Designing a minibinder against a phasin domain-containing protein

The surface this binder covers is largely helical and hydrophobic. It runs along the target's first helix, takes in the loop just before it, and extends onto helices later in the chain. The 76-residue minibinder lays its own helices 1 and 3 against it. All structures and effects on binding described here come from structure prediction, with no laboratory measurement behind them.

Target sequence: MTQTKLEVPAELRDLAEKTIAQAERAFEMFFDAAGKSISTVPGPAADMSKQALTLTEQNIKTAFEHARKLVHATELEEAMRIQSEFLRSQFTNAGEHMKTITSVIMSAATKATENKS

Starting binder: NLSEDILKTLQGVADDLKKIVDKIKNDEEARKKVDDLQKKIEKAKKEDDGGEEQAAILLDIAAIILKIVEALIKSS

Each variant makes two replacements in the binder and is compared with the current lead, initially the starting design.

1. I20P changes an isoleucine in helix 1 that rests on target Leu15 and Ala16, and E52Y a glutamate in helix 3 that lies against target Met106. Following these replacements, the binder is predicted to bind far more weakly. The model cannot place it reliably, so there are no new contacts to read. Proline lacks the backbone NH that a helix needs and is the likelier cause, though the tyrosine may contribute.

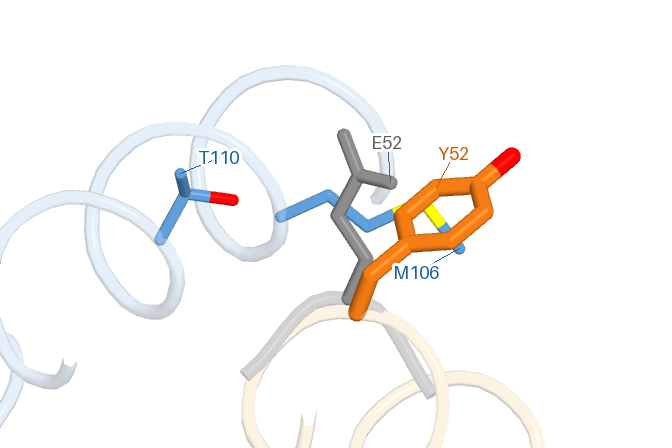
E52Y near target Met106 and Thr110, with the variant laid onto the earlier design's pose; close-ups show the old side chain in gray, the new in orange and target residues in blue. These views use one predicted model apiece and draw its polar contacts as dashes; only those that persist from model to model count as bonds in the text.

2. I20V shortens that same isoleucine, while A56E replaces an alanine with no steady target contact. Against the current lead, predicted binding is weaker. Val20 keeps target Leu15 and Ala16 and adds Leu12, and Glu56 finds no partner. Elsewhere, binder Thr9 gains a contact while Leu2, Leu10 and Lys19 each lose one. Valine may seat helix 1 less well, but the glutamate's effect cannot be separated out.

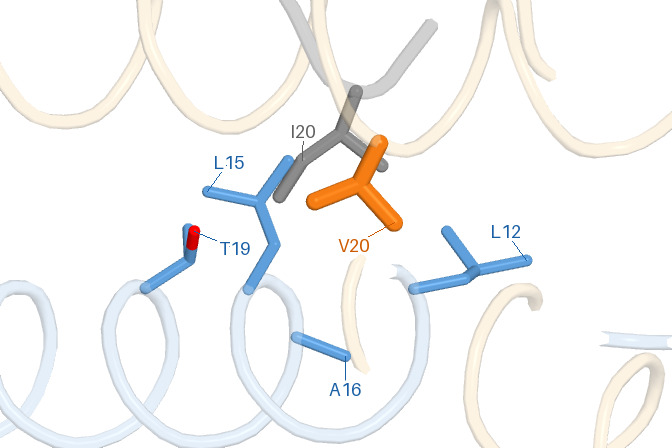
I20V with target Leu12, Leu15, Ala16 and Thr19.

3. Next come T9I, at a threonine touching target Ala26, and A55G, at an alanine against target Phe30 and Met106. The pair is worth a look, because it improves predicted binding. Ile9 spans target Gln22, Arg25, Ala26 and Met29. Gly55 only grazes target Phe30, which binder Gln54 now meets. The larger nonpolar side chain at position 9 probably buries more surface, although neither replacement is tested alone. Both carry forward in the new lead.

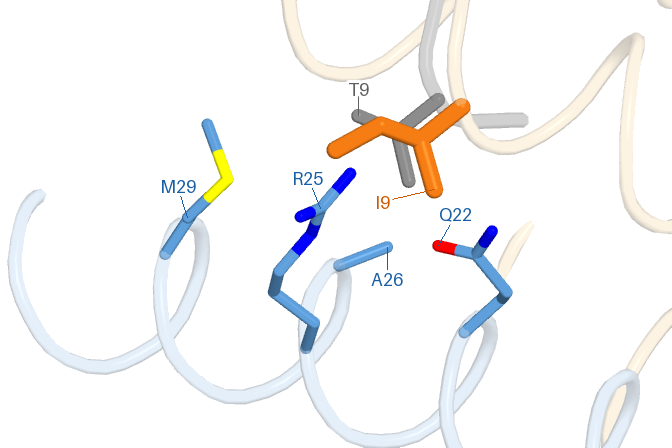
T9I with target Gln22, Arg25, Ala26 and Met29.

4. A62V enlarges an alanine that sits on target Phe27, and K74F replaces a lysine with no lasting target contact. Introduced into the current lead, they produce a gain in predicted binding. Val62 reaches target Ile60 and Phe64 as well as Phe27, and Phe74 settles among target Leu70, Leu76, Ala79, Met80 and Gln83. Binder Ile65 loosens its contact with target Ile20. Both new side chains appear to cover hydrophobic surface that was underused, and this variant becomes the current lead.

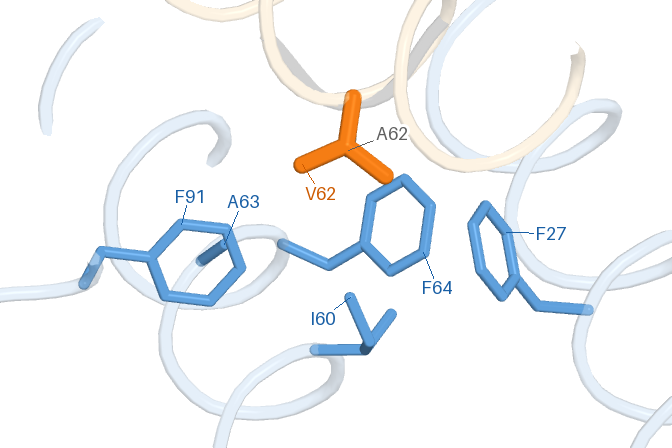
A62V with target Phe27, Ile60, Ala63, Phe64 and Phe91, the old binder laid onto the new pose.

5. K19R alters a lysine lying on target Leu15, and I61E an isoleucine that just brushes target Ala23. Predicted engagement of the target persists essentially unchanged. Arg19 only skims target Leu15, Glu61 has no steady contact, and binder Val62 loses target Phe27. Positions 19 and 61 seem peripheral enough to accept these charged side chains. The current lead stays.

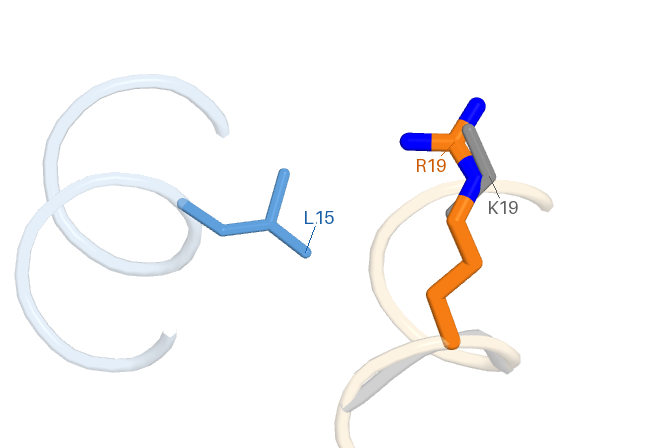
K19R beside target Leu15.

6. L17Y changes a leucine on target Thr19, and I65L an isoleucine in light contact with target Ile20, Ala23, Phe64 and Ala67. With these modifications, predicted affinity holds steady. Tyr17 keeps target Thr19, to which binder Asp16 now hydrogen-bonds, and Leu65 sits more firmly on target Ile20, Phe64 and Ala67. Binder Leu58 loses target Ala26, so the gains may simply be offset. Neither replacement is kept.

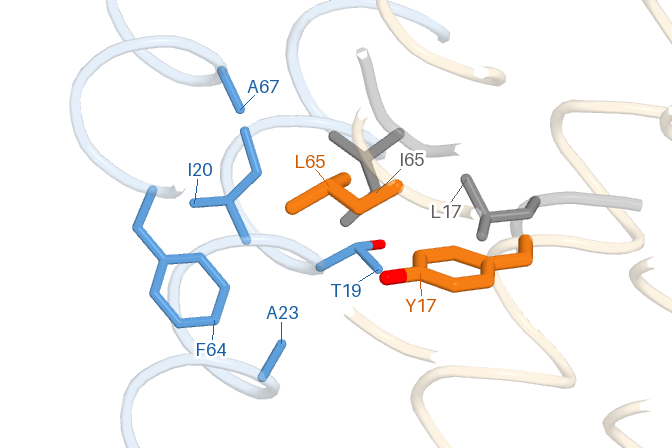
I65L and L17Y with target Thr19, Ile20, Ala23, Phe64 and Ala67.

7. L66F replaces a leucine against target Ala63 and Phe86, and V69E a valine against target Leu70 and Val71. Following this pair, the binder is predicted to bind more weakly. Phe66 adds target His66 and Ala67, while Glu69 trades Val71 for Ala67. Binder Val62 and Phe74 both shed contacts. A carboxylate among nonpolar side chains is probably costly, and the new ring may also crowd its neighbours.

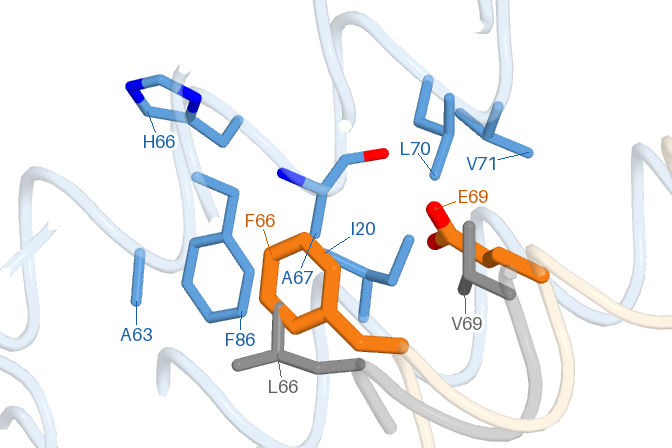
L66F and V69E with target Ala63, His66, Ala67, Leu70, Val71 and Phe86.

8. G12L adds a side chain where the binder has no steady contact, and I73F replaces an isoleucine touching target Leu6 and Leu70. Compared with the current lead, computed binding is weaker. Leu12 of the binder grazes target Gln22, and Phe73 extends to target Val8, Arg13 and Val71 while keeping the earlier partners. The contacts do not explain the loss.

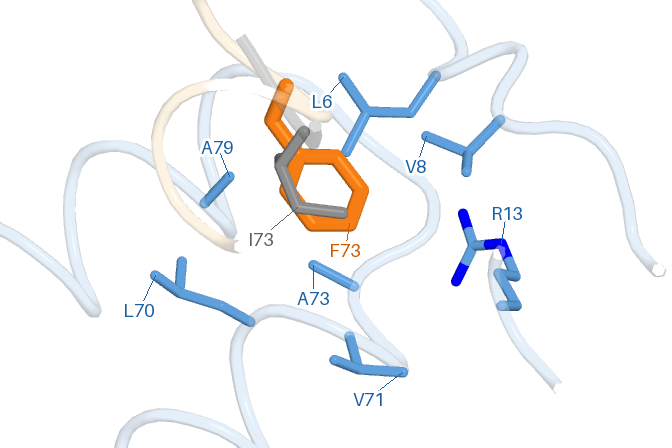
I73F with target Leu6, Val8, Arg13, Leu70 and Val71.

9. V13W changes a valine seated on target Gln22 and Ala23, and V69I lengthens the valine on target Leu70 and Val71. This variant merits a look, because it severely impairs predicted binding. Ile69 keeps the same partners and Trp13 adds target Thr19, but the pose shifts, and binder Ile6, Ile9 and Leu10 lose target Phe30, Gln22 and Ala26, respectively. The indole is probably too bulky for the gap and levers helix 1 away.

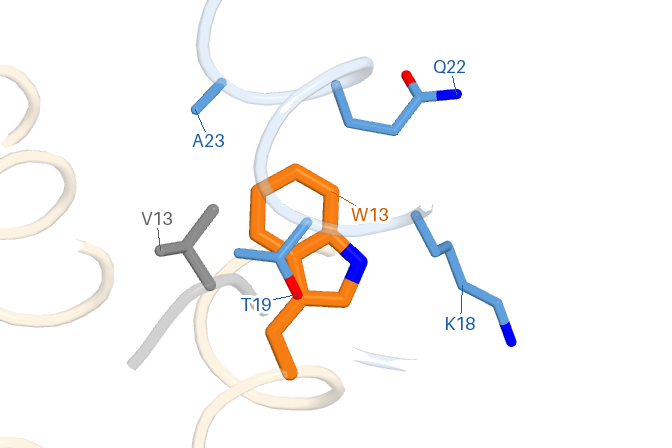
V13W with target Lys18, Thr19, Gln22 and Ala23.

10. I9F replaces the isoleucine spanning target Gln22, Arg25, Ala26 and Met29, and I73L the one on target Leu6 and Leu70. Introduced into the current lead, they produce a loss in predicted binding. Phe9 retains only target Arg25 and Met29. Leu73 keeps its partners, but neighbouring binder Phe74 loses target Leu70. Isoleucine's shape may fit better at either position, or at both.

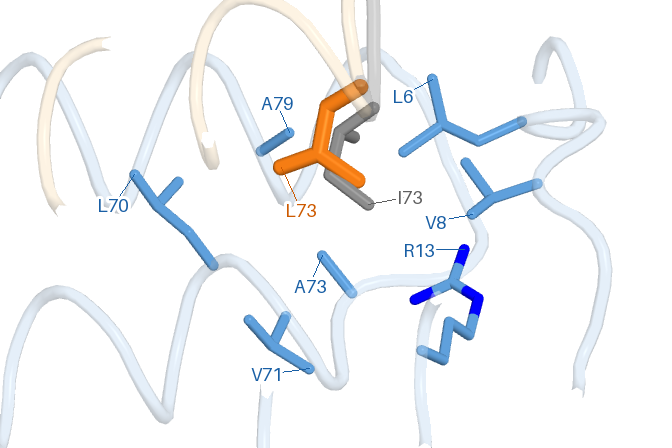
I73L with target Leu6, Val8, Arg13, Leu70 and Val71.

11. I6R changes an isoleucine on target Met29 and Phe30, and I20G removes the side chain resting on target Leu15 and Ala16. Modelled engagement of the target wanes sharply. Arg6 still reaches both partners, but Gly20 keeps only a trace of contact with target Leu15, and binder Leu10 loses target Ala26. A charge on a greasy patch and a flexible glycine leaving a void could each undermine helix 1.

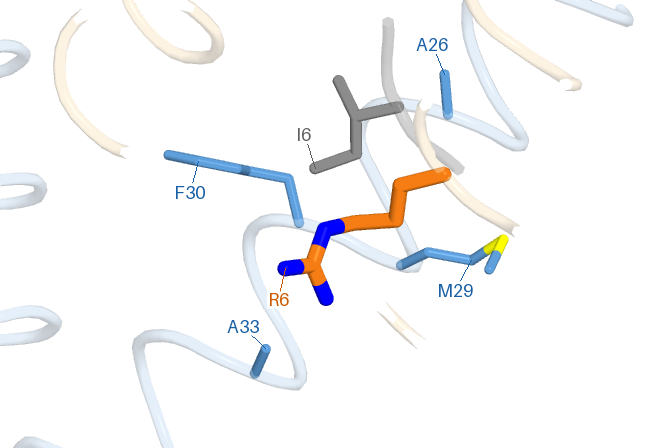
I6R with target Ala26, Met29, Phe30 and Ala33.

12. L17P replaces the leucine on target Thr19, and F74L the ring lodged among target Leu70, Leu76, Ala79, Met80 and Gln83. So modified, the binder's predicted affinity falls steeply, and no dependable binding arrangement emerges. Since position 17 accepted tyrosine, proline's disruption of helix 1 is a likely cause. The cost of losing the ring cannot be judged separately.

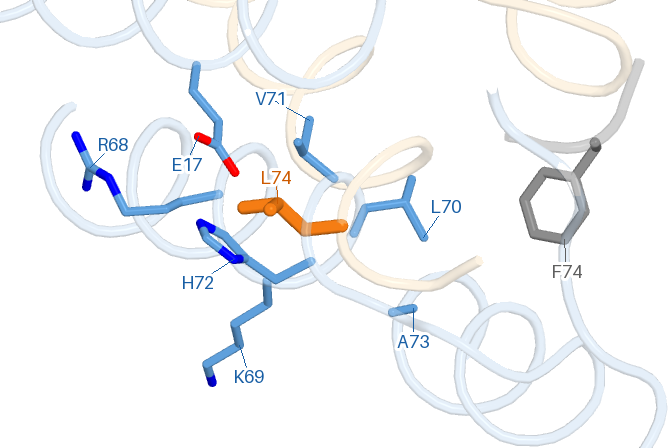
F74L near target Lys69, Leu70, Val71 and His72, with the variant laid onto the earlier design's pose.

13. L2Y changes a leucine touching target Met29, and L58N a leucine set against target Ala26, Phe27 and Phe30. Following these replacements, predicted binding is much weaker, and the model leaves the binder's position uncertain. Asparagine would put a polar amide against aromatic rings at the heart of the interface, which makes it the more plausible cause.

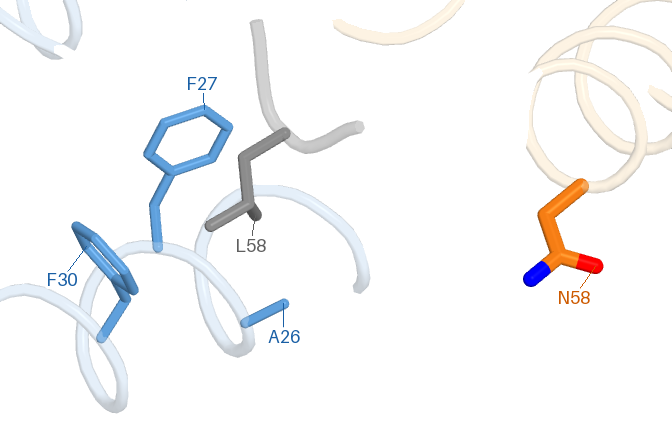
L58N near target Ala26, Phe27 and Phe30, with the variant laid onto the earlier design's pose.

14. L59P replaces a leucine that lightly contacts target Phe27, Ile60 and Met98, and L66V shortens the leucine on target Ala63 and Phe86. Against the current lead, predicted binding is about equivalent. Pro59 meets target Thr102, and Val66 keeps Ala63 but loses Phe86. Position 59 seems to contribute little, though the contacts do not explain how helix 3 tolerates a proline. The current lead is retained.

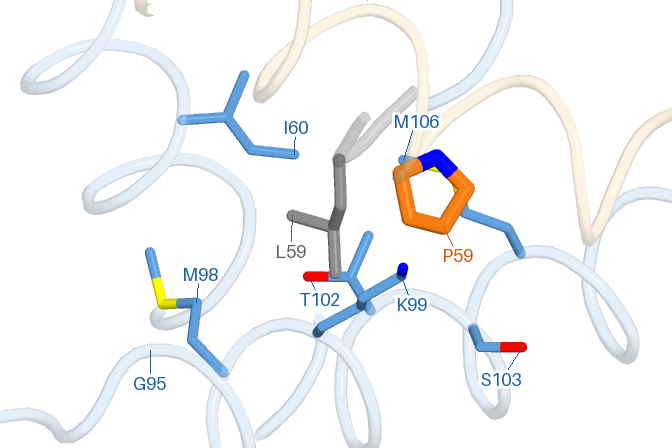
L59P with target Ile60, Gly95, Met98, Thr102 and Met106.

15. G12D replaces the glycine that has no steady partner, and L59R the same loosely engaged leucine. The pair is worth examining, because it leaves predicted binding about where it was. Asp12 brushes target Gln22 and Arg59 lies against target Thr102. Both probably sit near enough to the rim for their charges to stay solvated. Neither is carried forward.

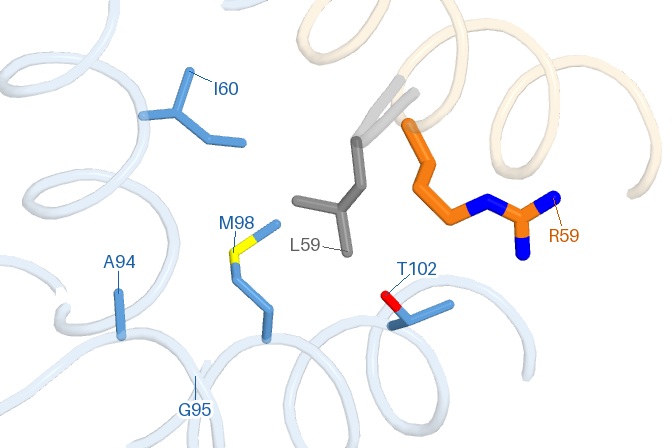
L59R with target Ile60, Ala94, Gly95, Met98 and Thr102.

16. G50P changes a loop glycine with no steady target contact, and L66A trims the leucine on target Ala63 and Phe86. Introduced into the current lead, they lower predicted binding. Pro50 makes no lasting contact either, while Ala66 loses target Ala63 and only grazes Phe86. Valine was tolerated here, so alanine may be too small, or the proline may strain the loop.

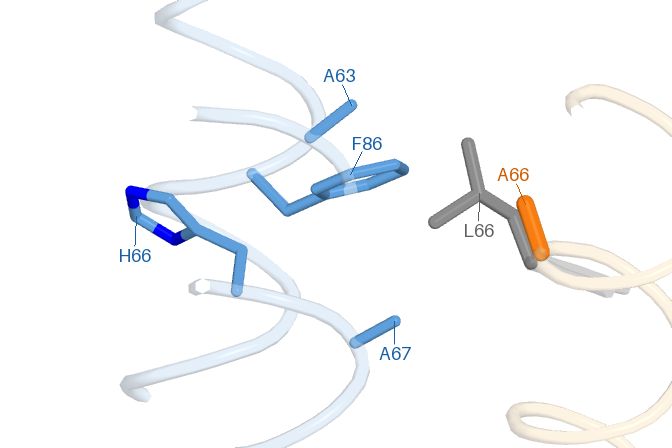
L66A with target Ala63, His66, Ala67 and Phe86.

17. L59V shortens the leucine near target Phe27, Ile60 and Met98, and I65W replaces the isoleucine loosely touching target Ile20, Ala23, Phe64 and Ala67. Predicted engagement of the target drops markedly. Val59 meets target Gly95 and Met98, Trp65 turns toward target Ala16, Thr19 and Ile20, and binder Phe74 loses target Leu70. Given the earlier tolerance at position 59, an oversized tryptophan is the likelier explanation.

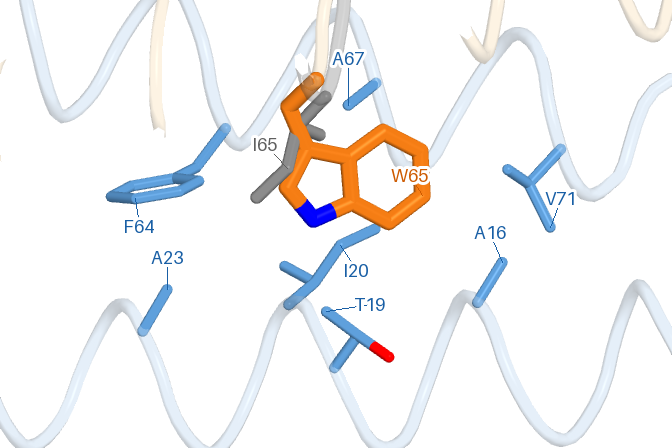
I65W with target Ala16, Thr19, Ile20, Ala23, Phe64 and Ala67.

18. I6A trims the isoleucine on target Met29 and Phe30, and S76A replaces the terminal serine that skims target Glu7 and Val8. With these changes, predicted affinity falls. Ala6 keeps target Phe30 but loses Met29, while Ala76 behaves much as the serine did. Reduced hydrophobic cover at position 6 is the probable reason.

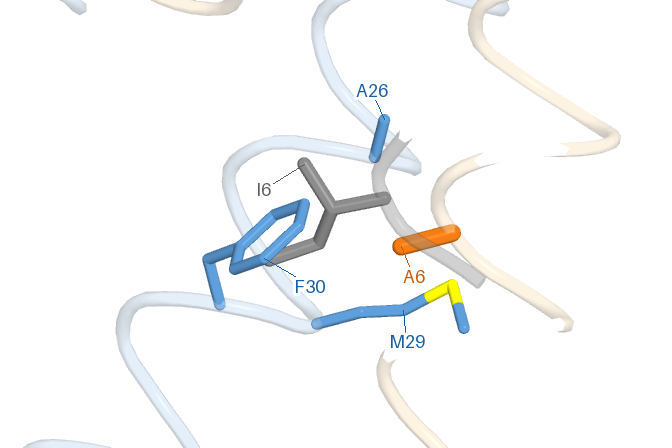
I6A with target Ala26, Met29 and Phe30.

The best design overall is variant 4, carrying T9I, A55G, A62V and K74F. It is predicted to bind far better than the starting design, and its interface is modelled with confidence.

Final binder: NLSEDILKILQGVADDLKKIVDKIKNDEEARKKVDDLQKKIEKAKKEDDGGEEQGAILLDIVAIILKIVEALIFSS

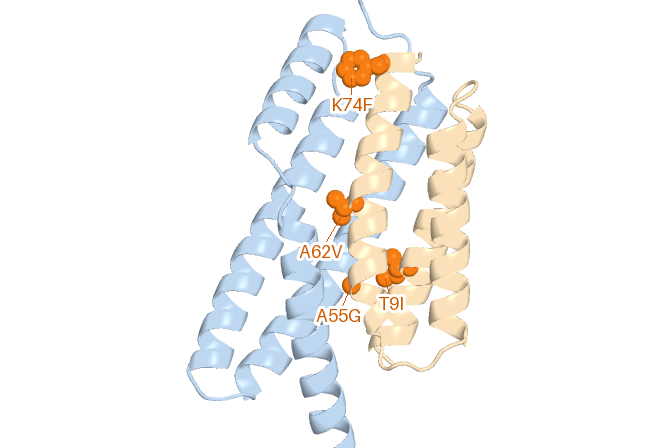
The whole final complex, with the target in pale blue, the binder in pale orange and the side chains that differ from the start as orange spheres.

For this target, the predictions favor closely fitted nonpolar side chains along both contacting helices, with the caveat that replacements were always tested in pairs. On binder helix 1, they favor isoleucine at positions 6 and 9, covering the target from Gln22 to Phe30, a compact valine at 13, and isoleucine at 20 over target Leu15 and Ala16. On helix 3, they favor Leu58 and Val62 against the aromatic patch around target Phe27, leucine or isoleucine at 65, and leucine or valine at 66. Binder Val69 and Ile73 flank target Leu70, and Phe74 occupies the adjoining patch formed by target Leu76, Ala79 and Met80.

Binder positions 12, 19, 59 and 61 appear to accept charge without predicted benefit. The predictions argue against proline in helix 1, tryptophan at 13 or 65, phenylalanine at 9 or 73, polar or charged groups at 6, 58 or 69, and trimming the side chains at 6 or 20. They favor added bulk where it fills open hydrophobic surface without displacing the neighbouring contacts.